# Substitutions in a minibinder against glutaredoxin-1

The target was glutaredoxin-1 from Actinopterygii.

Target sequence: MLKLHCSPPVAFGLLRPEFSYFFSEGAKMAQQFVKAEIKGDKVVVFLKPTCPYCVMAEDVLSNYNFKPGHLKCINISEHSEMNAIQDYLLELTGARTVPRVFIGENCIGGGSDVEALHKSGKLEGMLKSIGALQ

Starting binder sequence: SLRRRKRRLRRIARRIDRRILRILRRIDKFLLKISKRLVKALQAAQAAGSPAAEKISNLIMDVYRLRQYVWKMEDGVDEFFQEVMAALQ

Structure prediction before any mutation:
């Protein structure tokens, strides 16, 4: 459980050592996990399968013929450190919401951003420029 | 000649690889279509306060696990193809 309100003068005992320890390990794992997935020649989508914007992003991307392994969708909803991953995505991109879409190492935003790039015709060029398409 | 036979085998291997990957991608697109319909149903069930929402959510997750298996098979097919191409160098 992630606490957003943590203040030393609030109440004795609200800052537990084991709670602080878990946040530190979770944050480190989340950073390593996200950084390991993002590559300059891939599209990576962090998502939750029940999210409508996530399905929209996947549907848009399904219009393109990716090289094997160059489109990767990562379901964070069953990850034990889901909250830490979303917290790191907030730090990295300015938003913790899913989907978080990376074209190469650049976050382009969420589902509506992917759709807008597709409708404007810019998405194909971006995907080709990183060498992700067949 | 050996070079000509290897070249022919590489072309055959490439065609087989492309066919298998095409089939797996068609399966994934079908599963994505199912997910789209289930997410719409989830939204409707949530708006209605229906107890079906939990079951629909679980089914979406099950479909997604199937898609993850398909993606693993795509990776495995590609890795095997790369091994075959290396052996035919």
């Amino acid at each position: 459980m992630l606490k957003l309100h943590c203040s030393p003068p609030v109440a004795f005992g609200l800052l537990r050592p084991e709670f602080s320890y878990f946040f530190s390990e979770g944050a480190k794992m989340a950073q390593q996990f996200v950084k390991a997935e993002i590559k300059g020649d891939k599209v990576v989508v962090f998502l939750k399968p029940t999210c409508p914007y996530c399905v929209m992003a996947e549907d848009v991307l399904s219009n393109y013929n990716f090289k094997p392994g160059h489109l990767k969708c990562i379901n964070i909803s069953e990850h034990s450190e889901m909250n830490a991953i979303q917290d790191y995505l907030l730090e990295l991109t300015g938003a913790r919401t899913v989907p978080r879409v990376f074209i190469g190492e650049n976050c382009i935003g969420g589902g509506s951003d992917v759709e807008a790039l597709h409708k404007s015709g810019k998405l194909e060029g971006m995907l080709k420029s990183i060498g992700a398409l067949q | 000649s050996l070079r000509r036979r290897k070249r022919r085998l590489r072309r055959i291997a490439r065609r087989i690889d492309r066919r298998i990957l095409r089939i797996l991608r068609r399966i994934d697109k079908f599963l994505l279509k199912i997910s789209k319909r289930l997410v719409k149903a989830l939204q409707a069930a949530q708006a209605a306060g229906s107890p079906a929402a939990e079951k629909i959510s679980n089914l979406i997750m099950d479909v997604y696990r199937l898609r993850q298996y398909v993606w693993k098979m795509e990776d495995g097919v590609d890795e095997f193809f790369q091994e075959v191409m290396a052996a035919l160098q």

All structures and outcomes below were computed predictions, and binding was never measured.

## R25Q

R25Q greatly underperformed its parent, the starting design, in silico. In binder helix 1, R25 had hydrogen-bonded to target N65 and the backbone of target F66. The mutant docked differently, with the shorter, neutral glutamine against target A95.

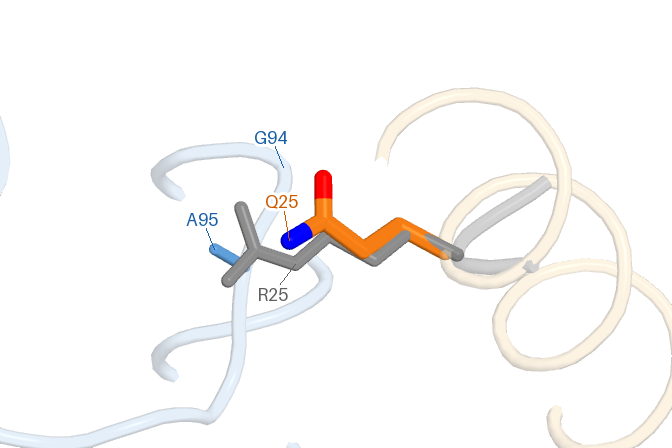
R25Q near target G94 and A95, with the parent overlaid on the mutant's pose (old side chain gray, new orange, target residues blue). Only one of the repeated predictions is pictured each time, with dashes for its possible hydrogen bonds; the discussion ignores those that don't recur across predictions.

## Y64I

Y64I also underperformed by a wide margin. Y64, in binder helix 2, had rested against target L47, P49 and N75, whereas the mutant could not be placed reliably. Isoleucine probably could not cover this patch as a flat aromatic ring did.

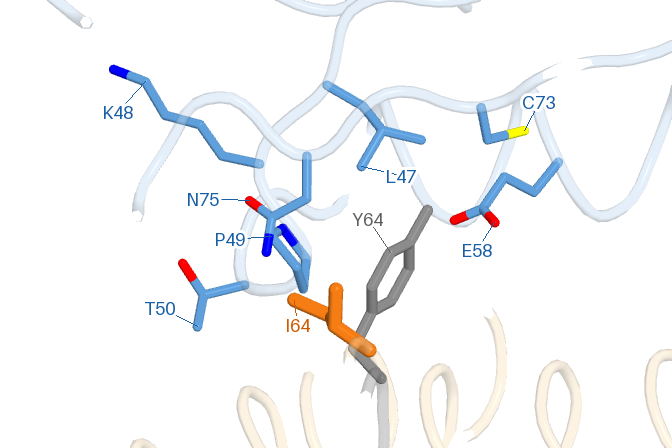
Y64I overlaid on the parent's pose, near target L47, P49 and N75.

## V39T

The V39T mutant underperformed the parent. The valine in binder helix 1 had packed against target T50, P52 and V55, while threonine only grazed target P49, T50 and V55. Since the side chains are similar in size, the hydroxyl probably suited this largely nonpolar patch less well than a methyl group.

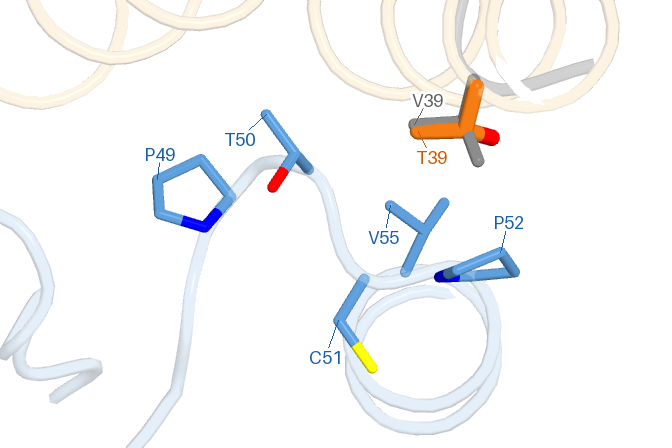
V39T with target P49, T50, P52 and V55.

## R25K

R25K fell far below the parent in silico. No dependable binding mode emerged, although lysine kept the positive charge. Charge alone apparently could not replace the arginine and its hydrogen bonds to target N65 and F66.

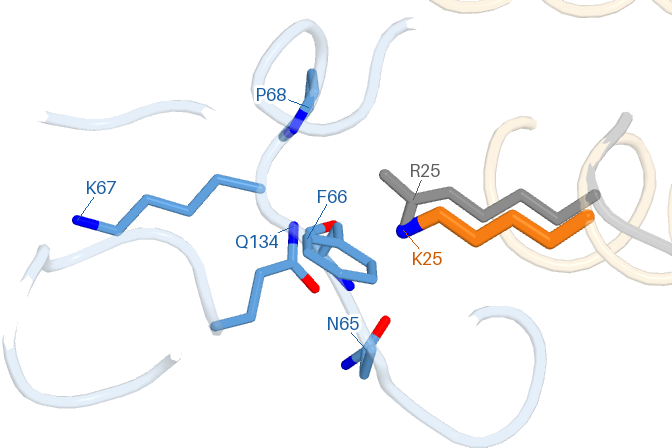
R25K overlaid on the parent's pose, near target N65 and F66.

## R25Y

R25Y performed on a par with the parent and was not carried forward. Tyrosine hydrogen-bonded to the backbone of target S62, which may have offset the loss of the bonds to target N65 and F66.

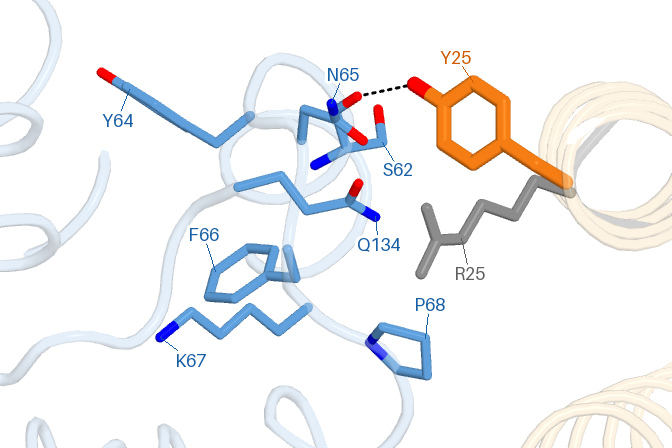
R25Y with target S62, N65 and F66.

## R25M

With R25M, the binder underperformed severely. Methionine is long and flexible but lacks arginine's hydrogen-bond donors, and it merely brushed target N65. The polar contacts were lost with no evident compensation elsewhere, a possible cause of the decline.

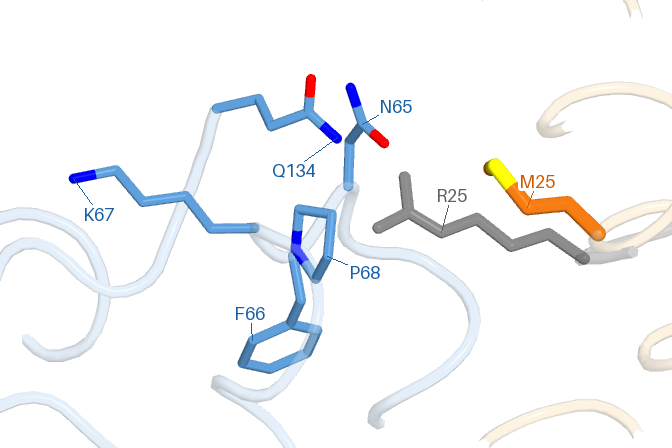
R25M with target N65, F66 and P68.

## R67I

R67I heavily underperformed the parent. R67, in binder helix 2, had formed a salt bridge with target E58, and the mutant had no well-defined position on the target. A short hydrocarbon side chain cannot pair with a carboxylate, suggesting that the bridge helped hold the helix in place.

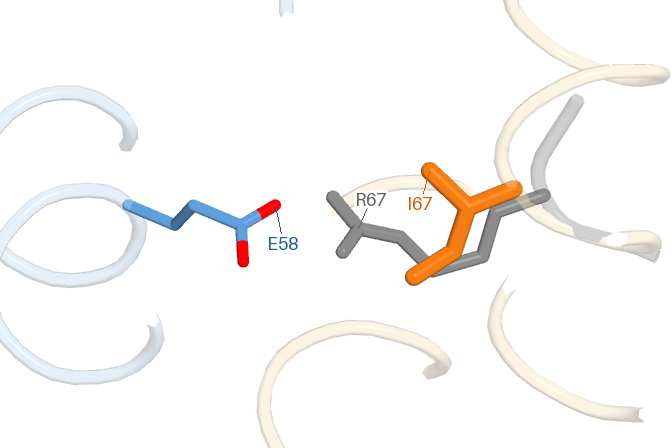
R67I overlaid on the parent's pose, near target E58.

## Q43N/Y64N/D78S

The Q43N/Y64N/D78S mutant greatly underperformed in silico. In the parent, Q43 of helix 1 had touched target P52; in helix 2, Y64 had covered target L47, P49 and N75, and D78 had met target P68. With these side chains shortened, the docking became uncertain. Loss of the ring was a plausible cause, given Y64I, but was not isolated here.

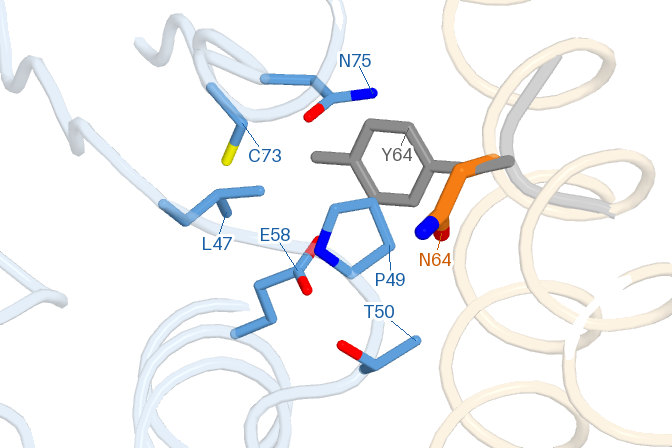
Y64N overlaid on the parent's pose, near target L47, P49 and N75.

## R25N/L32Q/Y64F

R25N/L32Q/Y64F roughly matched the parent and was not retained. Binder F64 kept the tyrosine's contacts with target L47, P49 and N75 and added target C73, suggesting that the ring mattered more than the hydroxyl. In binder helix 1, Q32 hydrogen-bonded to the backbone of target E58, a residue the leucine had packed against. These contacts may have balanced the losses, as binder N25 had no stable partner and binder D78 left target P68.

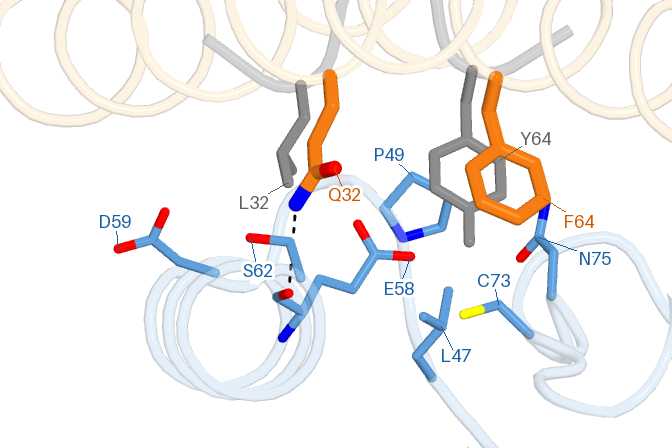
Y64F and L32Q with target L47, P49, E58, C73 and N75.

## V39F

V39F underperformed the parent by a large margin. The binder shifted to another pose, with phenylalanine against target F23. The ring was probably too bulky for the space that valine had filled beside target T50, P52 and V55.

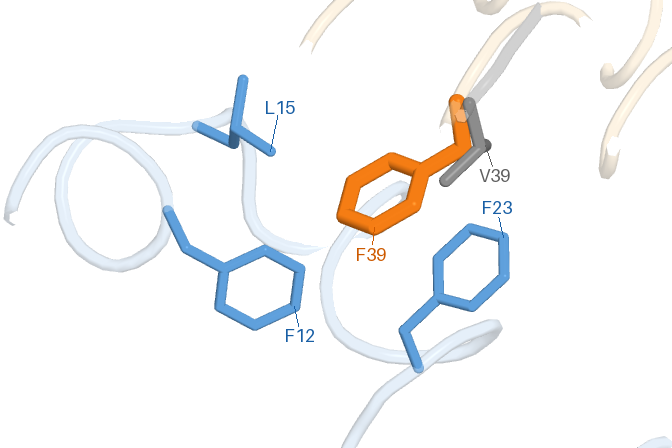
V39F near target F12, L15 and F23, with the parent overlaid on the mutant's pose.

## K36L/R67Y/D78M

Combining K36L/R67Y/D78M gave a mutant that strongly underperformed. K36, in binder helix 1, had lain against target V55 and D59 and formed a salt bridge with the latter. The substitutions removed the charges facing target D59 and E58 and changed the residue at target P68, and no convincing complex was predicted. Lost charge pairing was a likely contributor, though the individual effects could not be separated.

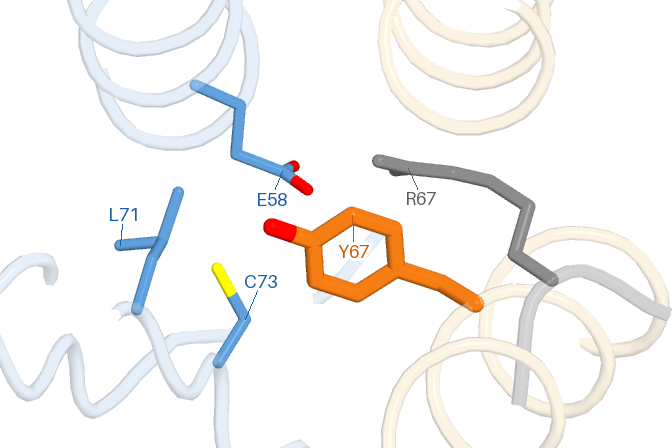
R67Y overlaid on the parent's pose, near target E58, L71 and C73.

## K36E/S57Q/R67A

K36E/S57Q/R67A likewise fell far short of the parent in silico, and its placement was unresolved. In the parent's pose, binder E36 would face the like charge of target D59, and A67 could not bridge to target E58, both probably unfavorable. S57, in binder helix 2, had only skimmed target T50, and the effect of replacing it was unclear.

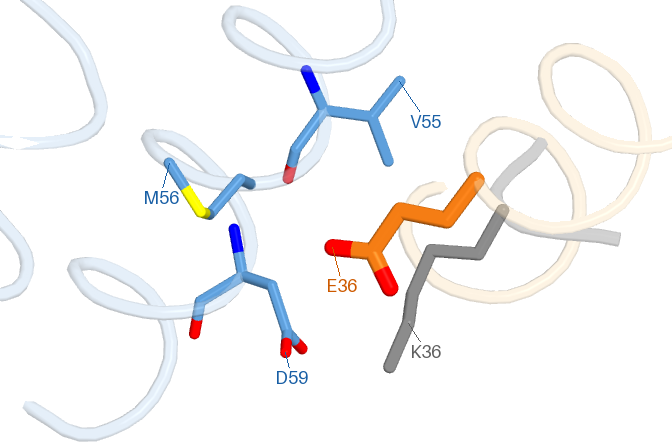
K36E overlaid on the parent's pose, near target V55, M56 and D59.

## D17E/V63I/E74M

D17E/V63I/E74M outperformed the parent in silico and became the new parent. Binder positions 17 (helix 1) and 63 (helix 2) had no persistent target contact before or after. At position 74 in helix 2, methionine lightly touched target P68, whereas glutamate had lacked a steady partner. The contacts did not explain the gain, and no single substitution could be credited.

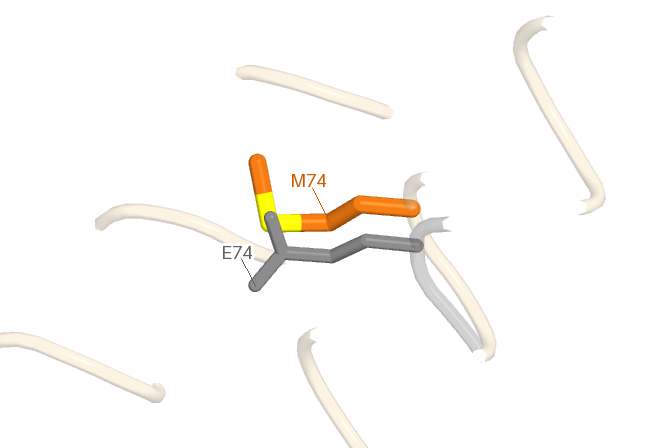
E74M, with no target residue close enough to be drawn.

## R67E

R67E greatly underperformed the new parent. It replaced the salt-bridge partner of target E58 with another carboxylate, and the binder could no longer be positioned with confidence. Repulsion may have compounded the loss of the bridge.

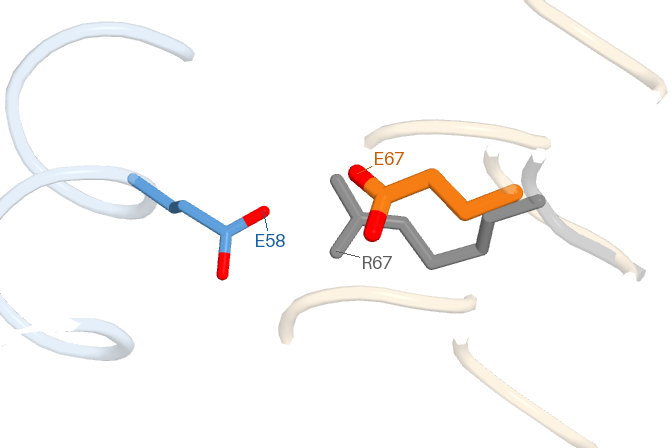
R67E overlaid on the parent's pose, near target E58.

## L21V/K36P/R67K

The L21V/K36P/R67K mutant underperformed severely. Binder K67 preserved the salt bridge with target E58, but in helix 1, V21 lost the leucine's contact with target P68, and P36 kept target V55 while losing D59. Binder S35 gained a contact with target V55, whereas binder R25 lost its bond to the target F66 backbone and binder Q43 left target P52. Proline, which lacks a backbone hydrogen-bond donor, may have distorted the helix, although its effect was not isolated.

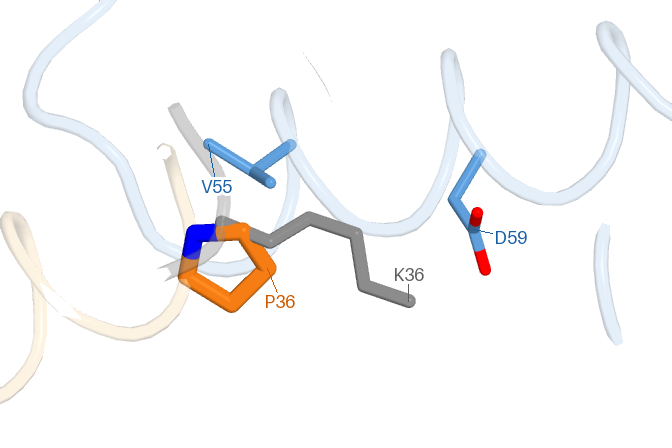
K36P with target V55 and D59.

## D75I

D75I outperformed the parent in silico and was carried forward. The aspartate in binder helix 2 had hydrogen-bonded to the backbone of target G69; isoleucine instead lay against target P68 and G69. Nonpolar packing probably suited this proline-glycine loop better than a carboxylate, which is costly to remove from water.

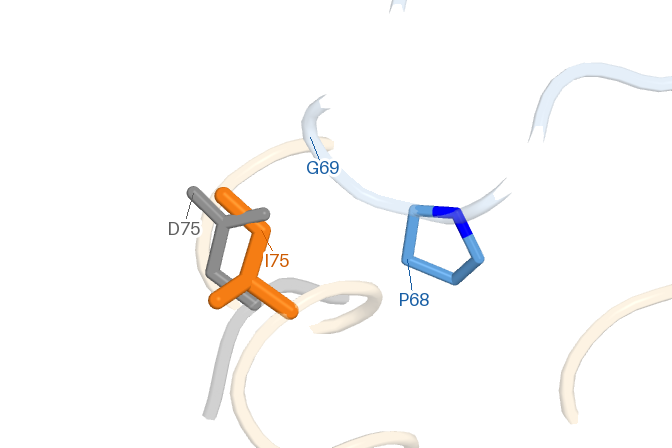
D75I with target P68 and G69.

## Q68R

Q68R underperformed the D75I-containing parent by a wide margin. Q68, in binder helix 2, had made no consistent target contact, yet the mutant yielded no reliable complex. Lost contacts therefore offered no explanation, though the larger, charged arginine may have crowded the interface.

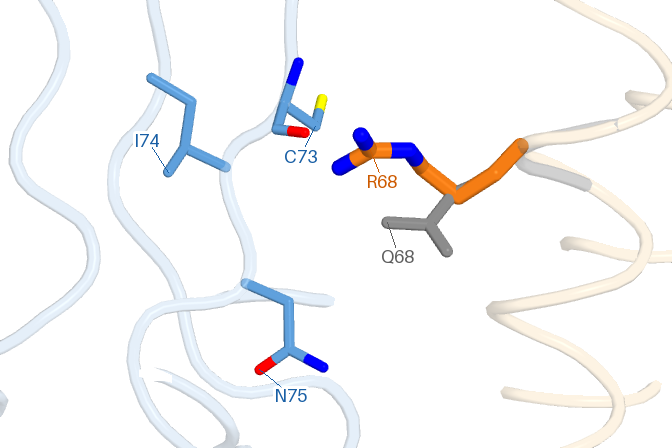
Q68R overlaid on the parent's pose, near target C73, I74 and N75.

## D17E/V63I/E74M/D75I and the target's preferences

The best design carried D17E/V63I/E74M/D75I. It far outperformed the starting design in silico, and its interface was predicted with confidence.

Final binder sequence: SLRRRKRRLRRIARRIERRILRILRRIDKFLLKISKRLVKALQAAQAAGSPAAEKISNLIMDIYRLRQYVWKMMIGVDEFFQEVMAALQ

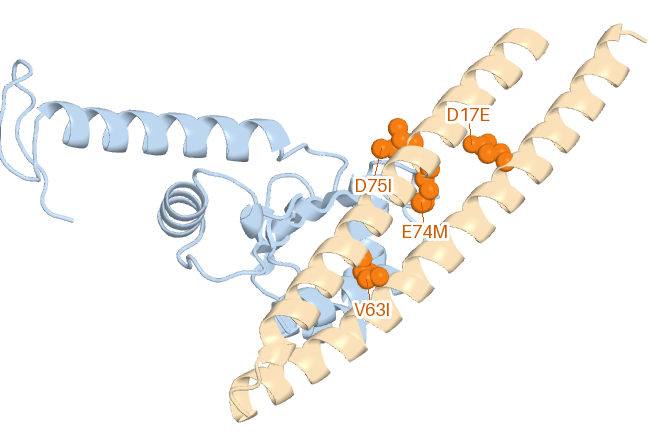
The final complex, with the target pale blue, the binder pale orange and the D17E/V63I/E74M/D75I side chains as orange spheres.

The predictions favored an aromatic ring at binder position 64, over target L47, P49 and N75, and a small nonpolar side chain at 39, against target T50, P52 and V55. They also favored isoleucine at 75, on target P68 and G69, and positive charges at 67 and probably 36, opposite target E58 and D59, respectively. Position 36 was changed only in combinations.

Binder position 25 followed no simple rule. Arginine, which in the final design bonded to target Q134 and the F66 backbone, could give way to tyrosine, or to asparagine alongside L32Q/Y64F, but not to glutamine, lysine or methionine alone. Binder L21, K29, L32, L42, Q43, I60, M61, W71 and D78 supplied further packing, and R65 paired with target E78, but none was tested individually.

The predictions disfavored removing the ring at binder position 64, adding polarity or bulk at 39, neutralizing or reversing the charge at 67, introducing arginine at 68 and, less certainly, placing proline at 36.